Sequence changes in a minibinder against a cyclic nucleotide-binding domain-containing protein

The target was a cyclic nucleotide-binding domain-containing protein from unclassified Bdellovibrionales.

Target sequence: MDFKSELGIELTTQQSIGGDKDAIILDDGEVLFRQGGPAKFFYIIHKGKIGLFNKSKDRFFLEEVMEQGEFLCEKHLFEELLLERYAVSLGKSEVLKVDINQMKQVLKDCPDWVRDLFNTINKRLISSLEILEKHQITDERLRKKIPLGKEQEEKIRKNILKK

Starting binder sequence: SSVYKKLKKQVKLALDNVKEFIKKLEKEGNPDDELTLIILKKVRKLLKEAEKQIDNKGSLDIIYKLVKAAYDMFMRAMIAYAFR

A model of the two together, with the target as the first chain:
Amino acid sequence: MDFKSELGIELTTQQSIGGDKDAIILDDGEVLFRQGGPAKFFYIIHKGKIGLFNKSKDRFFLEEVMEQGEFLCEKHLFEELLLERYAVSLGKSEVLKVDINQMKQVLKDCPDWVRDLFNTINKRLISSLEILEKHQITDERLRKKIPLGKEQEEKIRKNILKK
Amino acid sequence: SSVYKKLKKQVKLALDNVKEFIKKLEKEGNPDDELTLIILKKVRKLLKEAEKQIDNKGSLDIIYKLVKAAYDMFMRAMIAYAFR
């Protein structure tokens, strides 16, 4: 079952923030962001897939594949953190980027009761995910590396190391 | 088990707060909130299904996917509200 399609995820995509001029088109292996950089934007995957990589010694390992409709870096609306992973397109992708500070300013001007409910609901959903991830992370630690073909891995490694 | 009890507590509280949000926006009747309300009702539907799975001690993977979808959908509701 595709929960996102059946539950109207396309309506949110059709109401994209910033319109088409904020869209980023990524070719296969193109780097969206790098570990250690400042978190100025969060992203919504409109089409395609983004791989999240970590570095171990001289290699980069695919830890997570983010798909259409999912968010990247949205937690930085609530916490000031540096980017924790490398994000690389797997195949051709389109992402929408949202300026975190612009979003924070718009939310600051909403009524207090709206902002309070936003914060409370986010807190409860994040807590639920943390409970699930803690249980799932214990099981997932043994399966954190998602396999890649050797040629794709080397292409991505070169692209991450190229500035 | 203890994980289902903890999940039930948080998911039920989130669902109650989403219902409260919907009710308050409907009471205000602001036509600019129409998209936000559509999205929030989808969040409510996802959380109701997550609660059902928790009550039935269903797969934690399925519950994760439902709660993650609800979280992503709620972020979209916040964006829709912010730029209504």
């Amino acid at each position: 079952m595709d929960f996102k399609s059946e539950l109207g995820i396309e309506l949110t995509t059709q109401q994209s923030i910033g319109g088409d001029k904020d869209a980023i088109i990524l070719d296969d292996g193109e780097v969206l962001f790098r570990q250690g950089g400042p978190a100025k934007f969060f992203y919504i995957i409109h089409k395609g897939k983004i791989g999240l990589f970590n570095k171990s010694k001289d290699r980069f390992f695919l830890e997570e594949v983010m798909e259409q409709g999912e968010f990247l870096c949205e937690k930085h609306l609530f916490e000031e953190l540096l980017l924790e992973r490398y994000a690389v397109s797997l195949g051709k992708s389109e992402v929408l980027k949202v300026d975190i500070n612009q979003m924070k300013q718009v939310l600051k001007d909403c009524p207090d009761w709206v902002r309070d409910l936003f914060n409370t609901i986010n807190k409860r959903l994040i807590s639920s995910l943390e409970i699930l991830e803690k249980h799932q992370i214990t099981d997932e630690r043994l399966r954190k590396k998602i396999p890649l073909g050797k040629e794709q891995e080397e292409k991505i490694r070169k692209n991450i190391l190229k500035k | 088990s203890s994980v289902y009890k903890k999940l039930k507590k948080q998911v039920k509280l989130a669902l109650d707060n989403v219902k409260e949000f919907i009710k308050k926006l409907e009471k205000e009747g602001n036509p600019d909130d129409e998209l936000t309300l559509i999205i929030l009702k989808k969040v409510r539907k996802l959380l109701k299904e997550a609660e059902k799975q928790i009550d039935n001690k269903g797969s934690l993977d399925i519950i994760y996917k439902l709660v993650k979808a609800a979280y992503d959908m709620f972020m979209r509701a916040m964006i829709a509200y912010a730029f209504r």

All structures and binding effects described here were computed, and none represents an experimental measurement.

L66F+M78Q left predicted affinity about the same as that of the starting binder, which served as the reference. Both changes lay in the binder's third helix. F66 rested against target F3, as leucine had. Q78 kept the contact with target F118, reached target F78 and formed a hydrogen bond to target N122, but binder I79 and A82 lost contact with target I17 and V106, respectively.

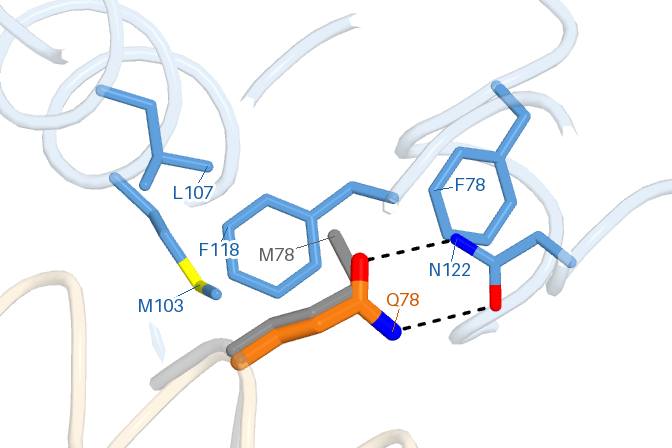
M78Q is shown near target F78, F118 and N122, with the old side chain in gray, the new one in orange and target residues in blue. In every panel, a dashed line is a polar contact in that particular model; the description keeps to bonds found in a majority of the models.

For K6E+V67T, predicted affinity was essentially unchanged. In the first helix, E6 lay against target I131, which lysine had only grazed. In the third, the more polar T67 retained target L129 but lost valine's contact with target L132. The gain and loss may have offset each other.

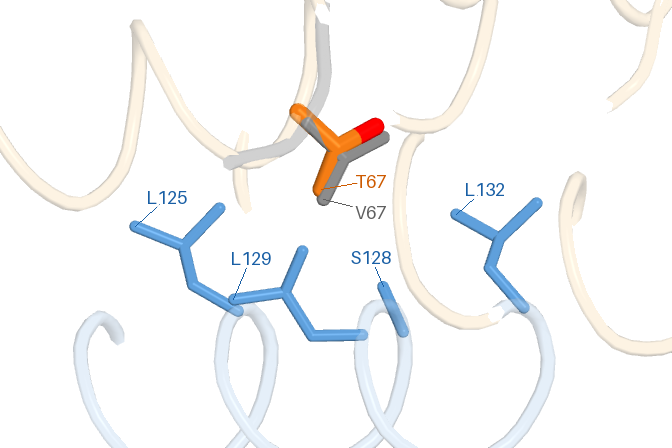
V67T is shown with target L125, S128, L129 and L132.

V3M+L60T was expected to bind about as well as the reference. The longer M3, near the binder's N terminus, reached target I131 and H135, where valine had only brushed I131. T60, in the third helix, kept target L132 but gave up H135, so the contact with that histidine passed from one binder helix to another.

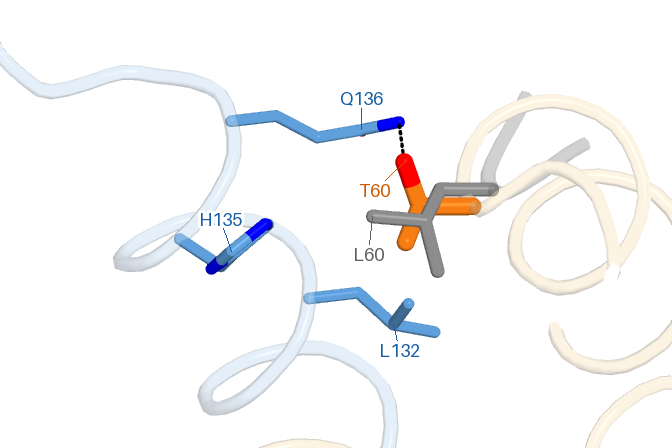
L60T is shown with target L132, H135 and Q136.

L46R+A70E had little effect on predicted affinity. R46, in the second helix, preserved leucine's contact with target L7 and added a salt bridge to target E6. E70, in the third helix, stayed at the margin of the interface like the alanine it replaced. The hydrogen bond from binder N17 to target R124 disappeared, possibly cancelling any benefit from the new ion pair.

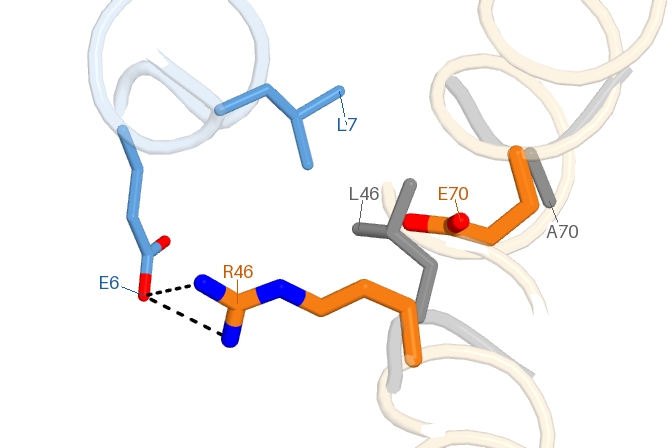
L46R and A70E are shown with target E6 and L7.

With F21L+F74H, predicted affinity again held steady. In the first helix, the smaller L21 lost target W113 and V114, kept L117 and F118, and gained I121. In the third, H74 retained all of phenylalanine's partners (target F118, I121, N122 and L125) and formed a hydrogen bond to the F118 backbone. This largely hydrophobic patch therefore appeared to tolerate some variation in shape.

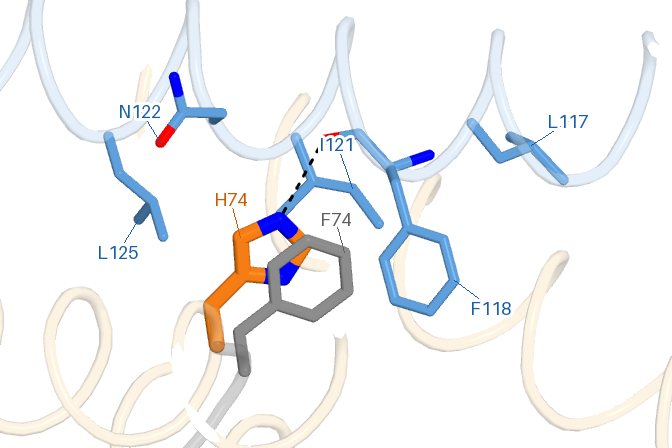
F74H is shown with target L117, F118, I121, N122 and L125.

L13Q+F74L was predicted neither to improve nor to impair binding. Q13, in the first helix, remained against target R124 and added a hydrogen bond to it. L74 touched the same target residues as phenylalanine, suggesting that an aromatic ring was not essential there. The starting binder remained the reference.

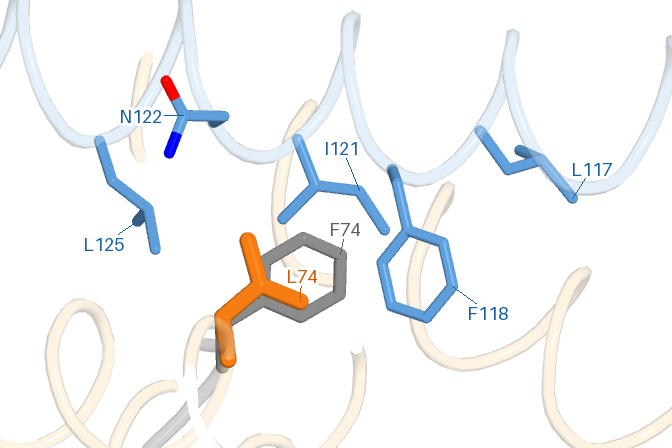
F74L is shown with target L117, F118, I121, N122 and L125.

For K24Y+I63F, predicted affinity fell. Neither aromatic side chain found a new partner: Y24, in the first helix, still lay against target W113, and F63, in the third, against target L132. Meanwhile, binder Q10, E20 and L25 lost their respective contacts with target S127, L117 and W113. The added bulk may have displaced the first helix, although the effect could not be assigned to either change alone.

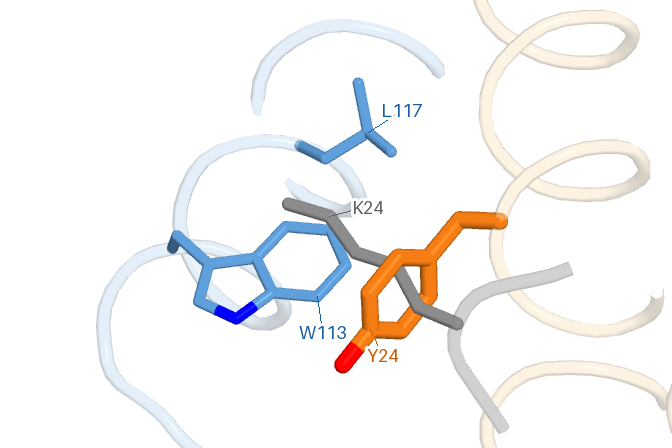
K24Y is shown with target W113 and L117.

The L7Y+E28Q mutant had much the same predicted affinity as the reference. Y7, in the first helix, kept target S128 and L132 and made a hydrogen bond to the S128 backbone, but lost leucine's contact with target I131. Farther along that helix, residue 28 only grazed target W113 with or without its charge.

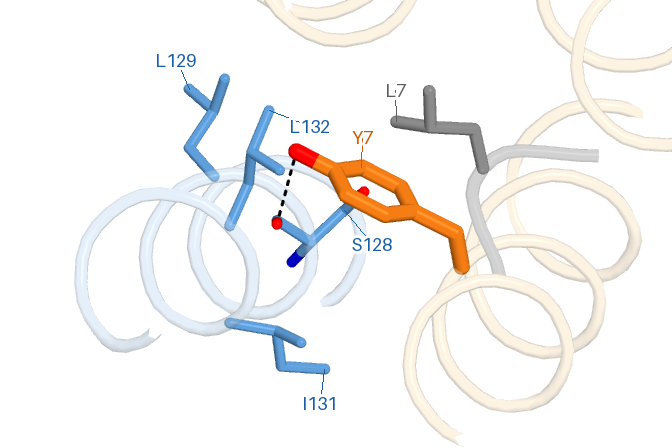
L7Y is shown with target S128, L129, I131 and L132.

V18I+L60P also left predicted affinity level. I18, in the first helix, met target I121 just as valine had. P60 made only glancing contact with target L132 and Q136, whereas leucine had lain against L132 and H135. Position 60 thus seemed to contribute little, and its location near the start of the third helix probably made proline acceptable.

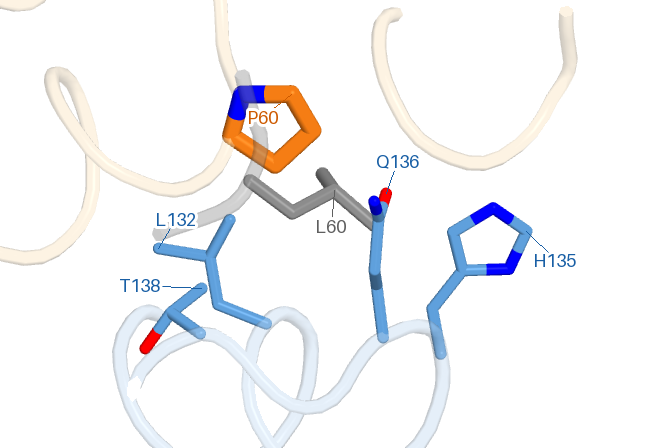
L60P is shown with target L132, H135, Q136 and T138.

No appreciable shift in predicted affinity followed K6R+V18L, both in the first helix. R6 made fuller contact with target I131 than lysine had, and L18 stayed against target I121. Binder A14 lost target L125, and binder N17 lost its hydrogen bond to target R124. Valine, isoleucine and leucine all appeared adequate at position 18.

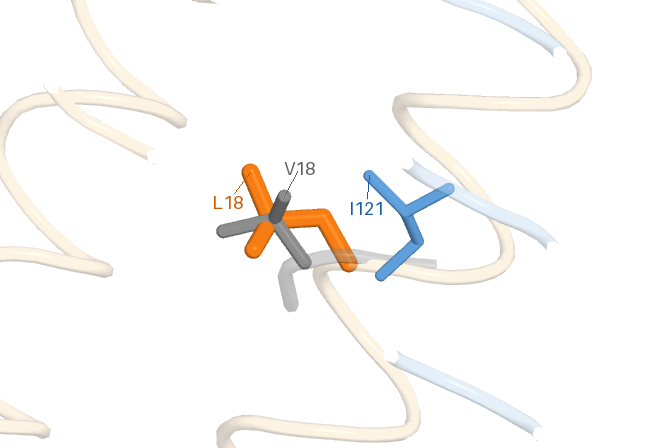
V18L is shown with target I121.

E20A+I63T was expected to be a binder of similar strength to the reference. A20, in the first helix, was too short to maintain glutamate's contact with target L117, while T63 still touched target L132. The hydrogen bond to target R124 moved from binder N17 to Q10, and binder Y64 lost its bond to target E133. These polar interactions seemed dispensable or replaceable.

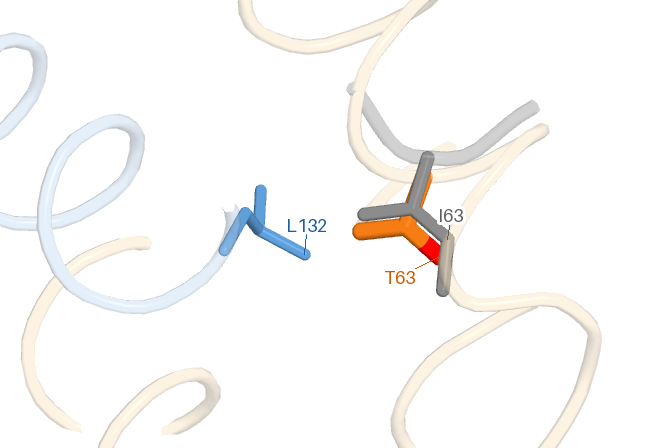
I63T is shown with target L132.

With I39F+R76Y, predicted affinity rose. Isoleucine 39, in the second helix, had made no persistent contact, but F39 reached target L11. In the third helix, Y76 preserved arginine's contact with target F71 and its hydrogen bond to the target G69 backbone, while adding target I44. The larger nonpolar contact area probably outweighed several losses elsewhere, including that between binder I79 and target I17. The separate contributions were not resolved, and both changes were carried into a new reference.

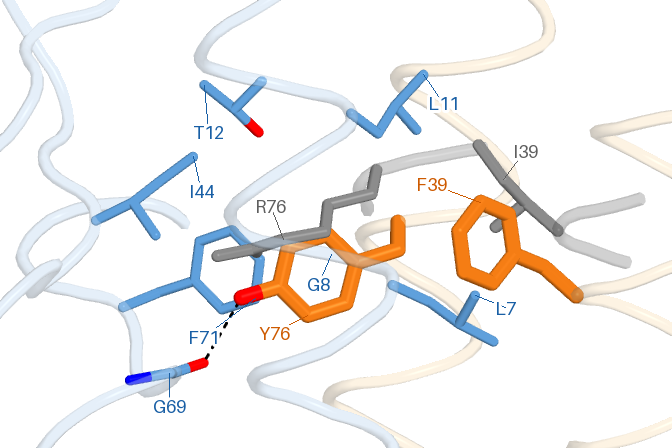
R76Y and I39F are shown with target L7, G8, L11, I44, G69 and F71.

D61N+M75R, both in the third helix, was predicted to impair binding relative to this reference. N61 only brushed target I137, where aspartate had had no steady partner. Methionine 75 had lain against target F71 and E74; arginine instead formed a salt bridge with E74 and touched target K75 and F78. Binder Y71 lost its hydrogen bond to target E74, bonding to target E79 instead, and the salt bridge between binder K68 and target E70 disappeared. The new ion pair may have come at the expense of the existing polar network.

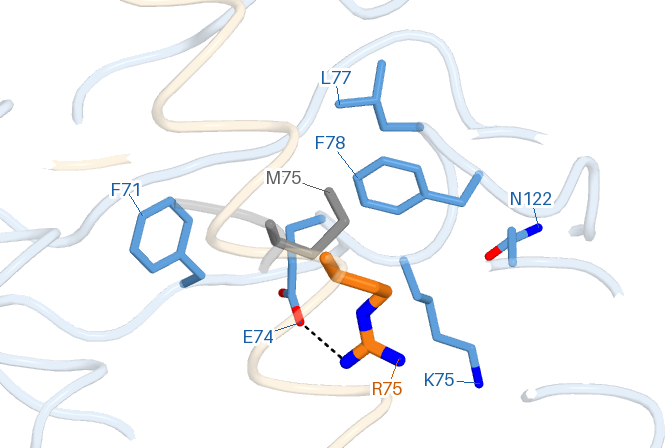
M75R is shown with target F71, E74, K75, L77, F78 and N122.

Predicted affinity was lower for F21S+F74Y. Binder F21 had covered target W113, V114, L117 and F118, whereas serine made only marginal contacts in that area. Y74 kept phenylalanine's partners and formed a hydrogen bond to the target F118 backbone, as histidine had. Since leucine had been tolerated at position 21, the loss of hydrophobic bulk there was the likelier cause, although a cost from tyrosine could not be excluded.

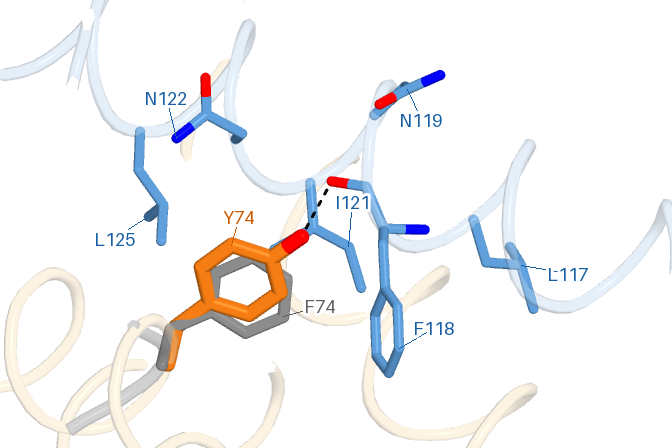
F74Y is shown with target F118, N119, I121, N122 and L125.

K9Y+I79L was expected to be a stronger binder than the reference. Y9, in the first helix, only grazed target R124, where lysine had made no lasting contact. L79, near the end of the third helix, kept target F42 and F71 and added target M103. Leucine's different branching may have fitted this hydrophobic site better, and it generally favors helices more than isoleucine does. Neither change was tested alone, and both were retained in the updated reference.

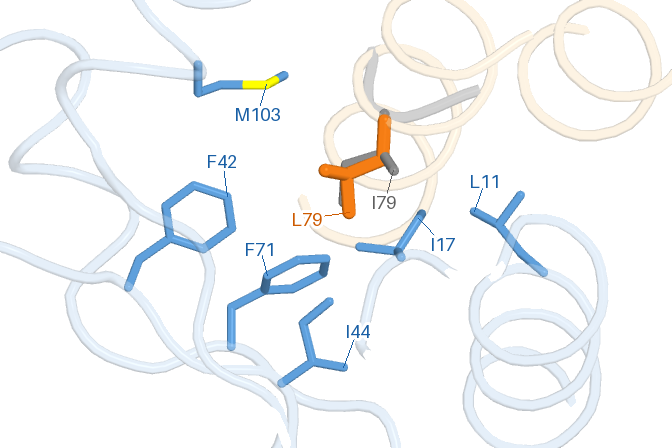
I79L is shown with target L11, I17, F42, I44, F71 and M103.

With K68F+F74L, predicted affinity fell sharply. F68, in the third helix, kept the contact with target L129 but could not form lysine's salt bridge to target E70. Removing a positive charge near target K4 evidently did not compensate. The salt bridge from binder D72 to target K4 and the contact of binder F39 with target L11 were also lost. L74 retained its usual partners and had been tolerated in the starting background, which pointed to K68F as the probable main cause.

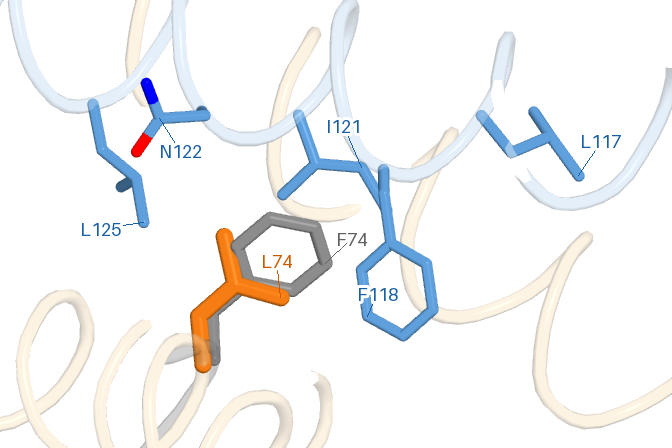
F74L is shown with target L117, F118, I121, N122 and L125.

L7V+N17T, both in the first helix, made little difference to predicted affinity. The shorter V7 kept target S128 and L132 but lost I131, which binder K6 picked up. T17 retained asparagine's contacts with target L117 and I121 and added T120, while binder Q10 gained a hydrogen bond to target R124. Contacts along this helix seemed to be redistributed without net benefit.

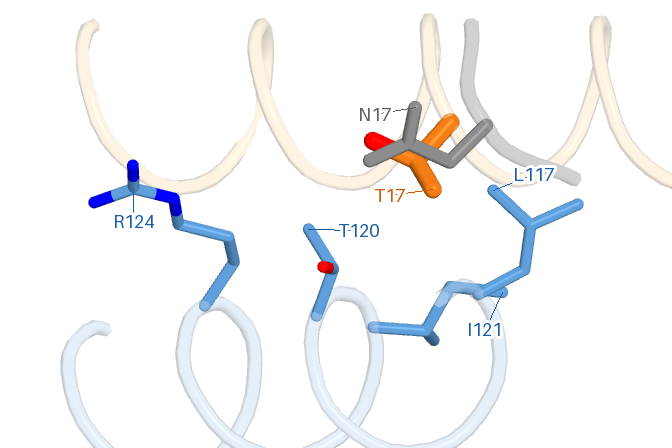
N17T is shown with target L117, T120, I121 and R124.

K6P+M75F was expected to be a weaker binder. Like lysine, P6 only brushed target I131, but proline may have disturbed the first helix in a way that glutamate and arginine had not. F75 kept target F71 and E74 and exchanged F78 for F42 and L77. Binder L35, M73 and A82 lost target L11, K4 and V106, respectively. The rigid ring may have fitted less well than methionine, but the contacts did not distinguish between these explanations.

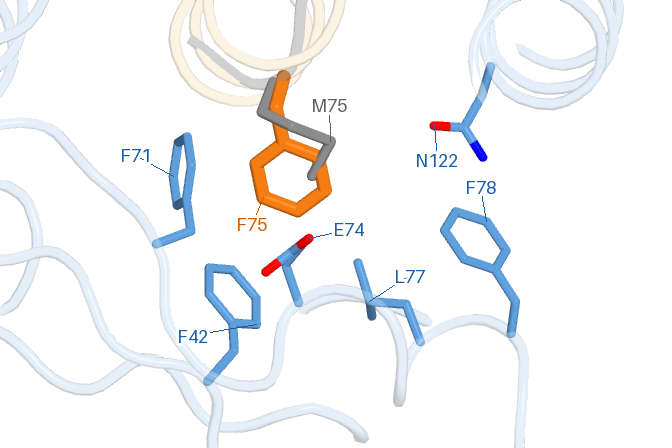
M75F is shown with target F42, F71, E74, L77, F78 and N122.

The best design overall was I39F+R76Y+K9Y+I79L. Its predicted affinity was much higher than that of the starting binder, and its interface was modelled with confidence.

Final binder sequence: SSVYKKLKYQVKLALDNVKEFIKKLEKEGNPDDELTLIFLKKVRKLLKEAEKQIDNKGSLDIIYKLVKAAYDMFMYAMLAYAFR

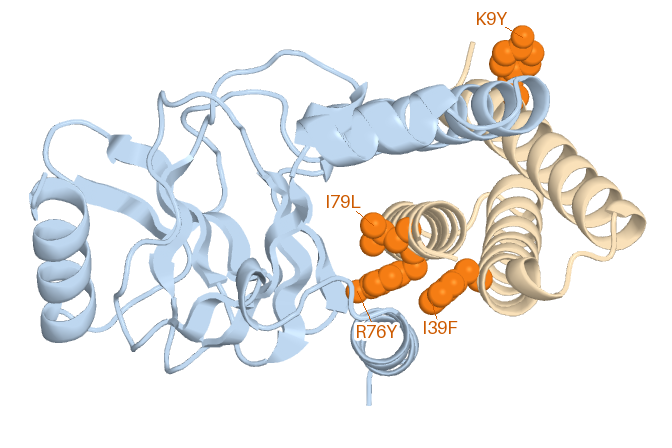
The final complex is shown with the target in pale blue, the binder in pale orange and side chains that differ from the start as orange spheres.

Taken together, the predictions favored a mainly hydrophobic interface centered on the binder's third helix and flanked by the other helices. The gains came with aromatic residues at binder positions 39 and 76, facing target L11, I44 and F71, and with leucine at 79, facing target F42, F71 and M103; the role of the accompanying Y9 remained uncertain. Binder position 21 appeared to need a sizable nonpolar side chain against target L117 and F118, while position 74 accepted phenylalanine, leucine or histidine. Methionine was preferred at 75, although both alternatives were tested alongside other changes. The polar interactions that seemed most worth preserving joined binder K68 to target E70, binder Y71 to target E74, and binder D72 to target K4.

The predictions argued most strongly against replacing binder K68 with phenylalanine. With less certainty, they also disfavored serine at 21, arginine or phenylalanine at 75, proline at 6, and paired aromatic residues at 24 and 63. Binder positions 7, 18 and 60 tolerated varied side chains, and adding a hydrogen bond or salt bridge was not in itself enough to raise predicted affinity.